Interviewer: Which surface of the target does this nanobody cover?

Designer: A run of strands, together with an adjoining helix and loop, on 2-amino-4-hydroxy-6-hydroxymethyldihydropteridine pyrophosphokinase, a folate synthesis enzyme from Pseudomonadota.

Interviewer: The target sequence is: MATAETVCCYIGLGSNQGEPLATLHSALQHLNANPHTFVDAVSNFYRSKPVGPQDQPDYVNAVACLQTQLSTEDLLDYLLAVEKQHGRVRDPALRWGPRTLDLDLLLYGDAIIQTERLTVPHPFLCERSFVVYPLFELVGNLKLPNGVWLDNYREKLSANDLTLIPATNSL

The starting nanobody is: EVQLVESGGGLVQPGGSLTLSCAASGFTISGYVMAWYRQAPGKKRELVAYINVIDMTRYMKSVKGRFTISRDNAKNSVYLQMNSLRAEDTAVYYCAARKVGRTPYYWGQGTLVTVSS

Predicted structure:
């Protein structure tokens, strides 16, 4: 009996508004509730300093491993819908307040994707410790679709800005 | 050798309960997604319940609220508690395991559950 094909994919999660850890748990529950997507595992959660403006709270970040039947475009649409469901902080001084939740498609099987909406493997893999370190925790020294080993990126990015949040059994 | 061995199947009346057990050997289940599938005669094998490495669960719609999947990493075992059983739950139930980030499943031999008055 054939089952519907699934693709193993990896999602970066981040939040620095309200209750960030609770927000990431809520996001994981949404990702697991979609009939075409299952959460297999989540990395440890990490606190990190904001990259942009420093007048923001610290972020909580993690990476999740999913199995999905969704195409990359449908998966991206779903990720954006989950972000929208978690809203934005209202701030009359800014045109748009900060997002409550960031979800980034990091990897989608062995695909290399470059469209207006989507770059996979995601650029944060070579740019952000709060992505590469949690991803390495889940996959080890994975060879990426572009031929680069994940440890090459990890070695170039310091973990000094990451603080491990003690493990939670809530999910 | 890698094995999944199901037990606890049998004949039960509608409204009754059963607990299925799945003992794993040859690997440690803590890094695996564990699942129960079932197959009724003439039908496709279907996912019944799913538990991931951080104990998040997922159930097929017709069993949600009646069935509970659990894992015990210390006993290297997975369970399916089946309550309020119905005739349509009659099937061979299979334990399945898949390592996180991998595609192939390991499968047990199955255990028969018959719900009949």
């Amino acid at each position: 009996m054939a089952t519907a094909e699934t693709v193993c994919c990896y999602i970066g999660l981040g939040s620095n508004q309200g209750e960030p850890l609770a927000t990431l748990h809520s996001a994981l529950q949404h990702l697991n509730a979609n009939p075409h997507t299952f959460v297999d595992a989540v990395s440890n959660f990490y606190r990190s300093k904001p990259v942009g403006p420093q007048d923001q709270p610290d972020y909580v970040n993690a990476v999740a491993c999913l199995q999905t039947q969704l195409s990359t475009e449908d998966l991206l649409d779903y990720l954006l819908a989950v972000e929208k469901q978690h809203g934005r902080v209202r701030d009359p001084a800014l045109r748009w307040g900060p997002r409550t939740l960031d979800l980034d498609l990091l990897l989608y099987g062995d695909a290399i994707i470059q469209t207006e909406r989507l770059t996979v493997p995601h650029p944060f893999l070579c740019e952000r410790s709060f992505v590469v370190y949690p991803l390495f925790e889940l996959v080890g020294n994975l060879k990426l679709p572009n031929g680069v080993w994940l440890d090459n990126y990890r070695e170039k990015l310091s973990a000094n800005d990451l603080t491990l949040i003690p493990a939670t059994n809530s999910l | 050798e890698v094995q999944l061995v199901e037990s606890g199947g049998g004949l039960v009346q509608p409204g009754g309960s059963l607990t299925l057990s799945c003992a794993a050997s040859g690997f440690t289940i803590s890094g695996y997604v564990m699942a129960w599938y079932r197959q009724a005669p003439g039908k496709k094998r279907e996912l019944v319940a799913y538990i991931n490495v951080i104990d998040m669960t997922r159930y097929m719609k017709s069993v949600k609220g009646r069935f509970t999947i659990s894992r015990d990493n210390a006993k290297n075992s997975v369970y399916l508690q089946m309550n309020s059983l119905r005739a349509e739950d009659t099937a061979v139930y299979y334990c399945a395991a898949r390592k996180v980030g991998r595609t192939p499943y390991y499968w047990g031999q199955g255990t028969l559950v018959t719900v009949s008055s």

Numbering runs sequentially along each chain, with no antibody scheme. What kind of evidence is there?

Designer: Every structure and outcome here is a computed prediction, untested by experiment.

Interviewer: The first mutant has two CDR2 swaps, N52D and M56I. What do the old residues touch?

Designer: Binder N52 hydrogen-bonds to the backbone of target V39 and rests against D40, while binder M56 lies on target L28, Q29, N32 and V39. The mutant scores far below the parent sequence, meaning the best design so far, and has no reliable pose. An aspartate may be repelled by target D40, but either swap could be responsible.

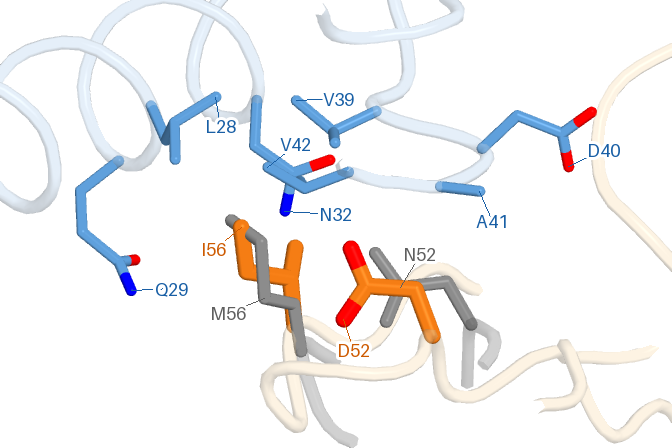
N52D and M56I near target L28, N32, V39 and D40, with old side chains gray, new ones orange and target residues blue. The close-ups each come from a single predicted structure, whose polar contacts are dashed; a bond that most other predictions lack is treated as absent in the text.

Interviewer: What about V33R with V53T?

Designer: Binder V33, in CDR1, touches target D40. Binder V53, in CDR2, pairs its backbone with that aspartate's and leans on target A41. This pair also lands far below the parent sequence, with no dependable placement. Crowding around target D40 is one possible cause.

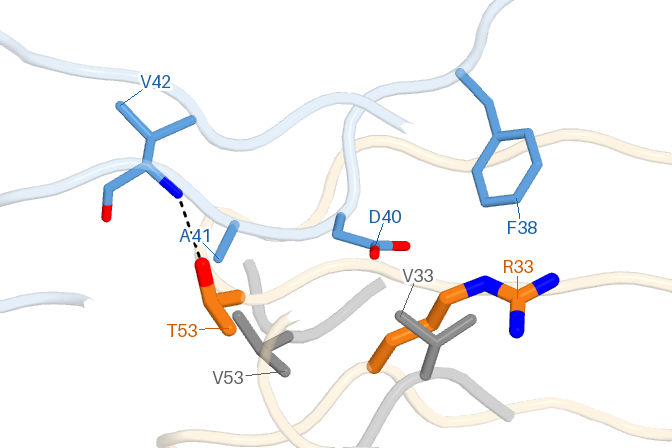
V33R and V53T beside target F38, D40, A41 and V42.

Interviewer: And R58K?

Designer: This CDR2 arginine hydrogen-bonds to the target backbone at N32, N34, P35 and T37, and lies against P35 and F38. The mutant scores above the parent sequence and replaces it. Lysine gives up target P35 but keeps the other partners. Its compact charged tip may fit better among the backbone carbonyls where the helix ends.

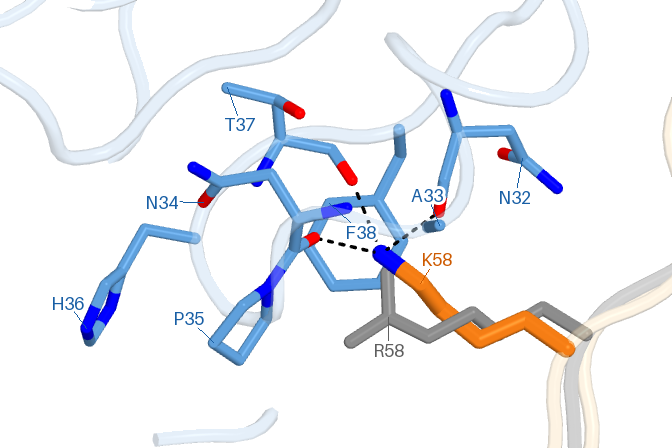
R58K beside the target stretch from N32 to F38.

Interviewer: Next door, what does T57V do?

Designer: Binder T57 bonds to target N32 through its own backbone. The mutant scores about level with the parent sequence, so threonine stays. Valine makes the same bond, which probably explains why the side chain matters little here.

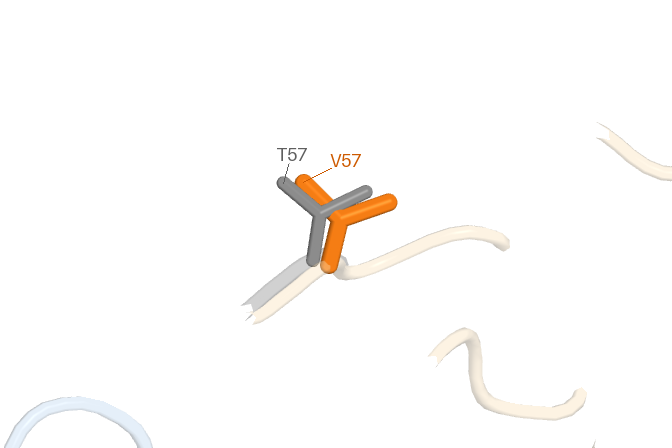
T57V, with no target residue near enough to be drawn.

Interviewer: Suppose V33H and R98H come together.

Designer: Binder V33 sits against target D40, and R98, in CDR3, forms a salt bridge with that aspartate while touching target Q67. The result falls far below the parent sequence, and no trustworthy pose emerges. Histidine is shorter than arginine and mostly neutral, so a lost salt bridge is plausible, though a ring at position 33 could also interfere.

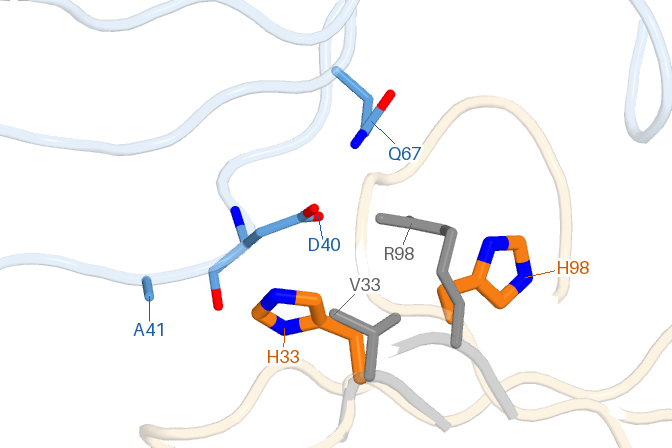
V33H and R98H laid onto the parent sequence's pose, near target D40, A41 and Q67.

Interviewer: How does K58N fare?

Designer: The lysine bonds to the backbone of target N32, N34 and T37 and rests on F38. Asparagine scores far below it. Of those contacts only the N32 bond survives, and binder Y50 trades its bond to target D40 for one to N32. Asparagine seems too short to span the loop, and it lacks the charge.

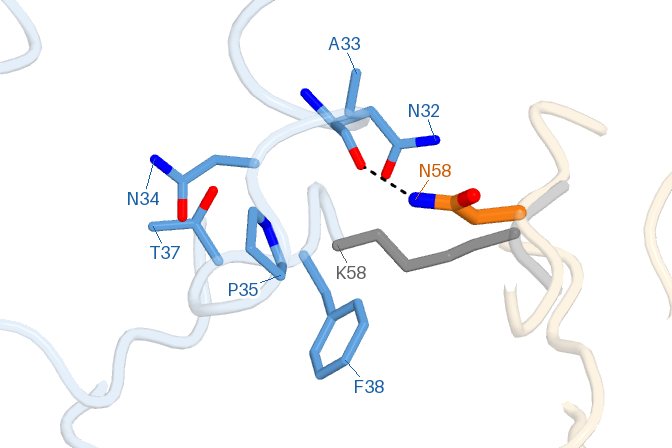
K58N with target N32, N34, T37 and F38.

Interviewer: What happens with V33A and R102E?

Designer: Binder V33 contacts target D40, and R102, in CDR3, uses its backbone to bond to target Q67. This mutant scores above the parent sequence, so both swaps are carried forward alongside R58K. The new residues keep those same contacts, which leaves the gain unexplained. Alanine might ease crowding, or the charge reversal might help, but neither can be credited separately.

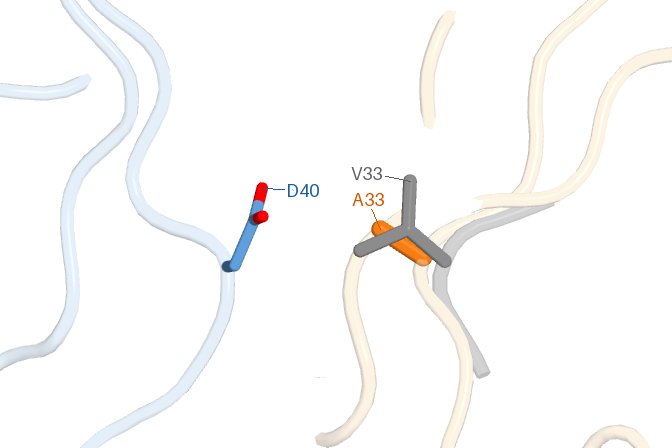
V33A next to target D40.

Interviewer: Further along CDR3, what of T103V with Y105T?

Designer: Binder T103 hydrogen-bonds to target Q67, whereas binder Y105 has no stable partner on the target. Together the swaps score far below the parent sequence and leave the pose uncertain. Valine has threonine's shape without its hydroxyl, so it may forfeit that bond. Losing the tyrosine could also unsettle the loop.

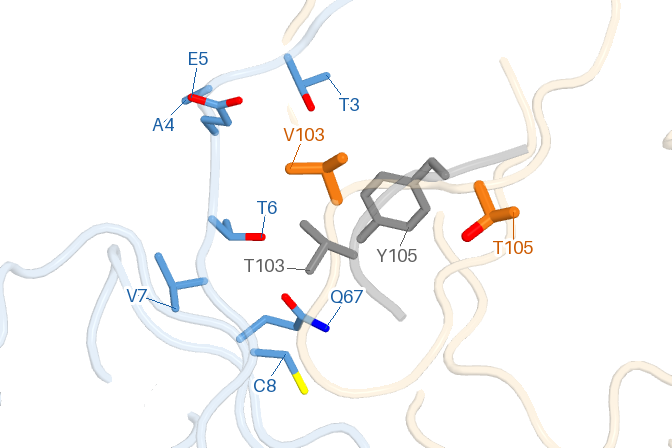
T103V and Y105T laid onto the parent sequence's pose, near target T3 to C8 and Q67.

Interviewer: And D55F with K58M?

Designer: D55, in CDR2, makes no lasting target contact, while binder K58 bonds to the target loop's backbone and touches target A33 and F38. The mutant comes in far below the parent sequence. Phenylalanine finds no steady partner either. Methionine lies against target N32, A33 and F38 without hydrogen bonds, suggesting that length alone cannot replace lysine, although D55F may share the blame.

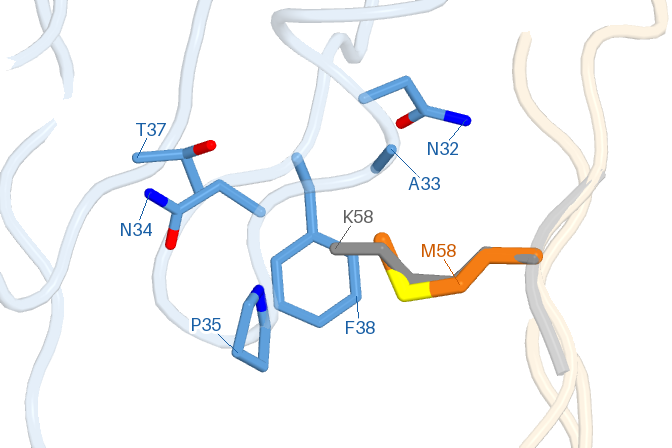
K58M among target N32, A33, T37 and F38.

Interviewer: What if the swap is K58Q alone?

Designer: Again the lysine starts out bonded to the backbone of target N32, N34 and T37. Glutamine scores below the parent sequence. It holds on to target N32, T37 and F38 but loses N34 and A33. A long, neutral hydrogen-bond donor apparently does only part of the job.

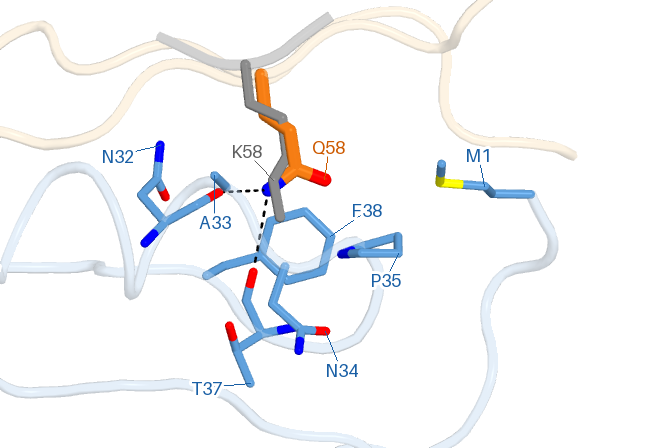
K58Q near target N32, N34, T37 and F38.

Interviewer: Where does T103Y come out?

Designer: It replaces the threonine that bonds to target Q67, and it comes out below the parent sequence. That bond disappears, and the tyrosine only grazes target T3 through T6. Binder Y105 gains a contact with target T3, but such loose contacts seem a poor exchange for the hydrogen bond.

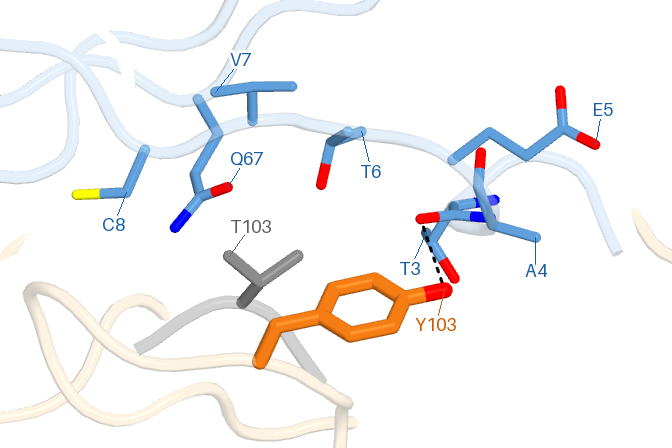
T103Y beside target T3 to C8 and Q67.

Interviewer: Take A33R on the binder, by itself.

Designer: The alanine rests on target D40. With arginine, the design scores far below the parent sequence and cannot be placed with confidence. A positive charge beside an aspartate looks attractive, but there is probably too little room, since binder Y50, N52 and R98 already surround it.

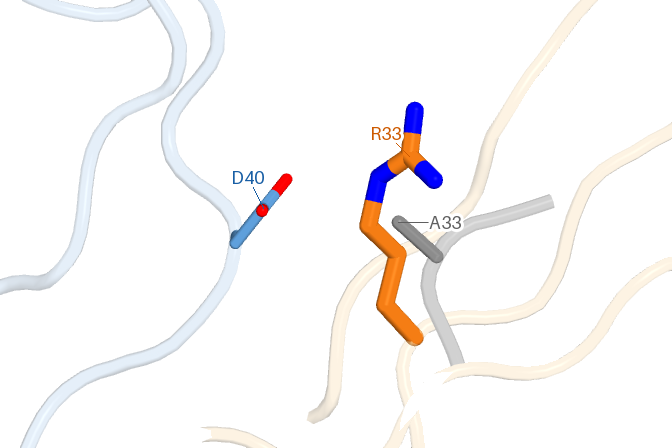
Binder A33R next to target D40.

Interviewer: How about V100F?

Designer: This CDR3 valine sits on target A41 and C65. The swap puts the design below the parent sequence. Phenylalanine keeps those partners and also reaches target D40 and L138, so the contacts alone do not explain the drop. Perhaps the ring fits awkwardly beside the aspartate.

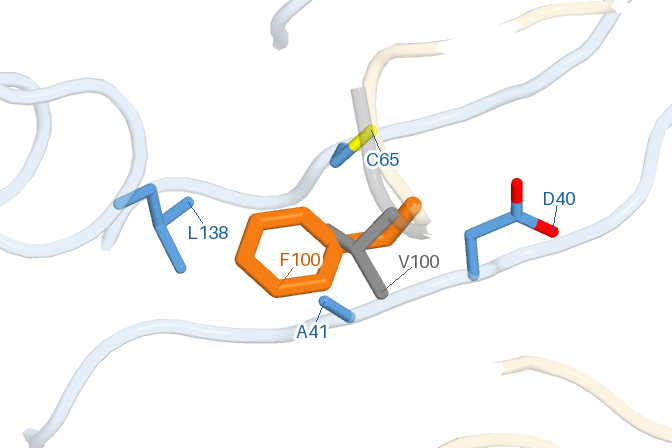
V100F with target D40, A41, C65 and L138.

Interviewer: What comes of pairing A33M and N52H in the binder?

Designer: Both old residues touch target D40, and the asparagine also bonds to the backbone of target V39. The pair scores far below the parent sequence, with no convincing pose. Each swap adds bulk at what looks like a tight spot, though their effects cannot be separated.

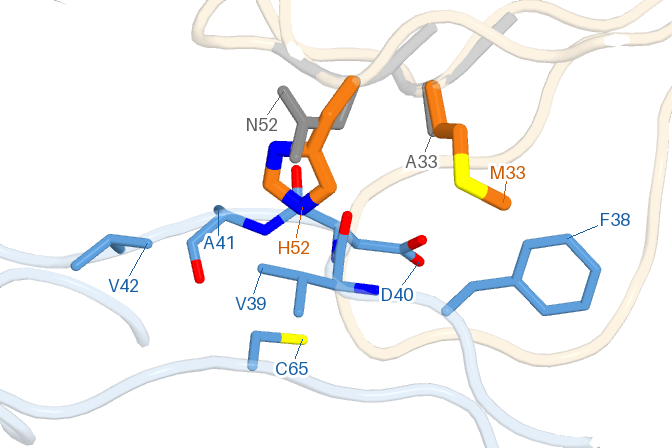
A33M and N52H laid onto the parent sequence's pose, near target F38 to V42 and C65.

Interviewer: And R98Y on its own?

Designer: The arginine supplies the salt bridge to target D40 and lies against Q67. Tyrosine drops the design far below the parent sequence, and its placement becomes unreliable. As this is a lone swap, it points more directly to a need for arginine's charge or reach.

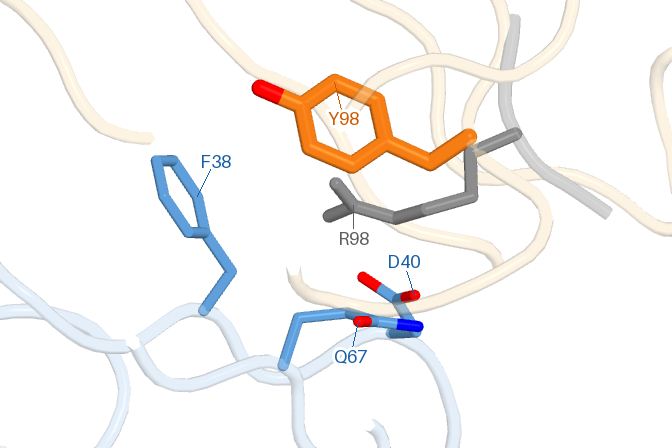
R98Y laid onto the parent sequence's pose, near target F38, D40 and Q67.

Interviewer: What does D55N do?

Designer: Binder D55 has no consistent contact with the target. The mutant scores much the same as the parent sequence, which is kept. Asparagine forms no steady contact either, so the charge here seems to matter little.

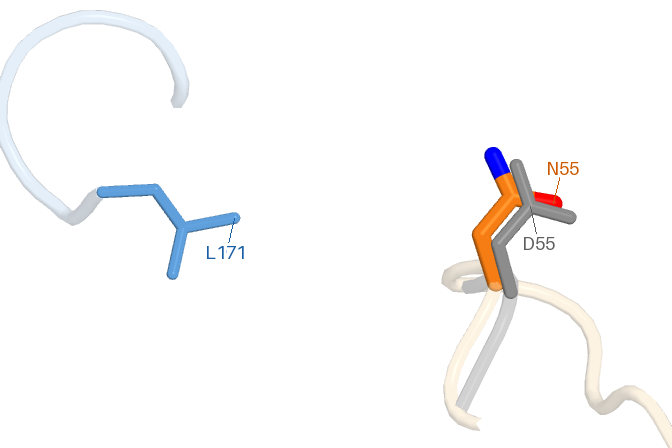
D55N with target L171.

Interviewer: How does T103L compare?

Designer: The threonine's partner is still target Q67. Leucine scores below the parent sequence. It settles against target T6, V7 and C8 instead of bonding to Q67. As with tyrosine, new contacts apparently fail to make up for a small, well-placed hydroxyl.

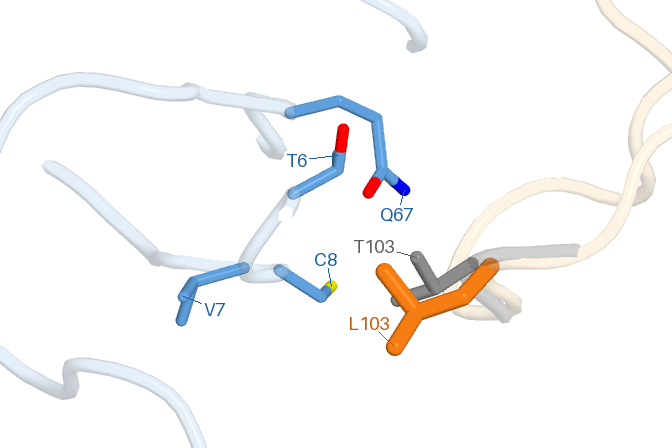
T103L beside target T6, V7, C8 and Q67.

Interviewer: What about the binder swaps A33F and K58N together?

Designer: The alanine touches target D40, and the lysine bonds to the backbone of target N32, N34 and T37. This mutant scores far below the parent sequence. Phenylalanine lies on target F38 and D40, while asparagine bonds only to N32. Binder Y50 shifts its hydrogen bonding from target V39 and D40 to N32, and binder T57 loses its bond to that asparagine. K58N alone is already very costly in an earlier parent sequence, so the ring's share is unclear.

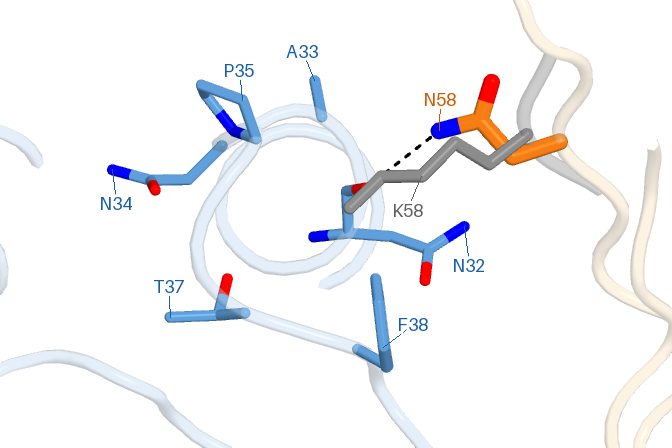
K58N beside target N32, N34, T37 and F38.

Interviewer: Which design is best overall?

Designer: The one carrying V33A, R58K and R102E. It scores far above the start, and its interface is predicted with confidence.

Its sequence is: EVQLVESGGGLVQPGGSLTLSCAASGFTISGYAMAWYRQAPGKKRELVAYINVIDMTKYMKSVKGRFTISRDNAKNSVYLQMNSLRAEDTAVYYCAARKVGETPYYWGQGTLVTVSS

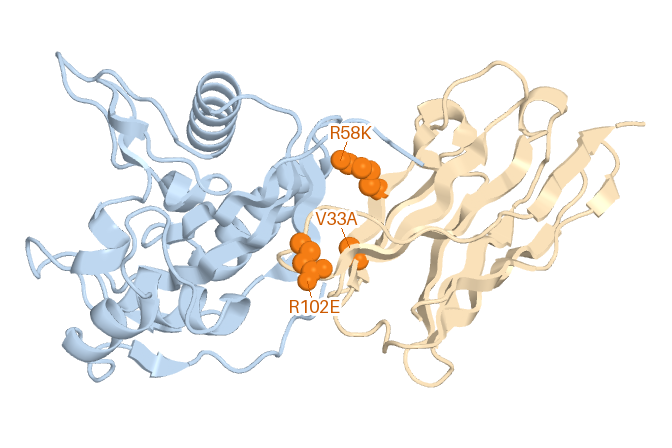
The whole final complex, with the target pale blue, the binder pale orange and side chains that differ from the start as orange spheres.

Interviewer: So what does this target want from a binder?

Designer: The predictions favor a close fit around target D40 and its strand. Binder R98 provides the salt bridge, Y50 and N52 hydrogen-bond to the strand, and V53 pairs with its backbone. Binder position 33 does best small, although alanine's gain comes jointly with R102E.

Where the target helix ends, they favor a long, positive donor at binder position 58, with lysine ahead of arginine. At target Q67, they favor the small hydroxyl side chain of binder T103. Nonpolar contacts complete the modelled interface: binder L47 on target F38, binder I54 on target V42, binder M56 on the helix, and a compact binder V100 on target A41 and C65.

Binder positions 55 and 57 tolerate the conservative swaps tried. The predictions argue against bulky residues at 33 or 100, neutral ones at 58, and giving up R98 or T103, even where a replacement touches more of the target.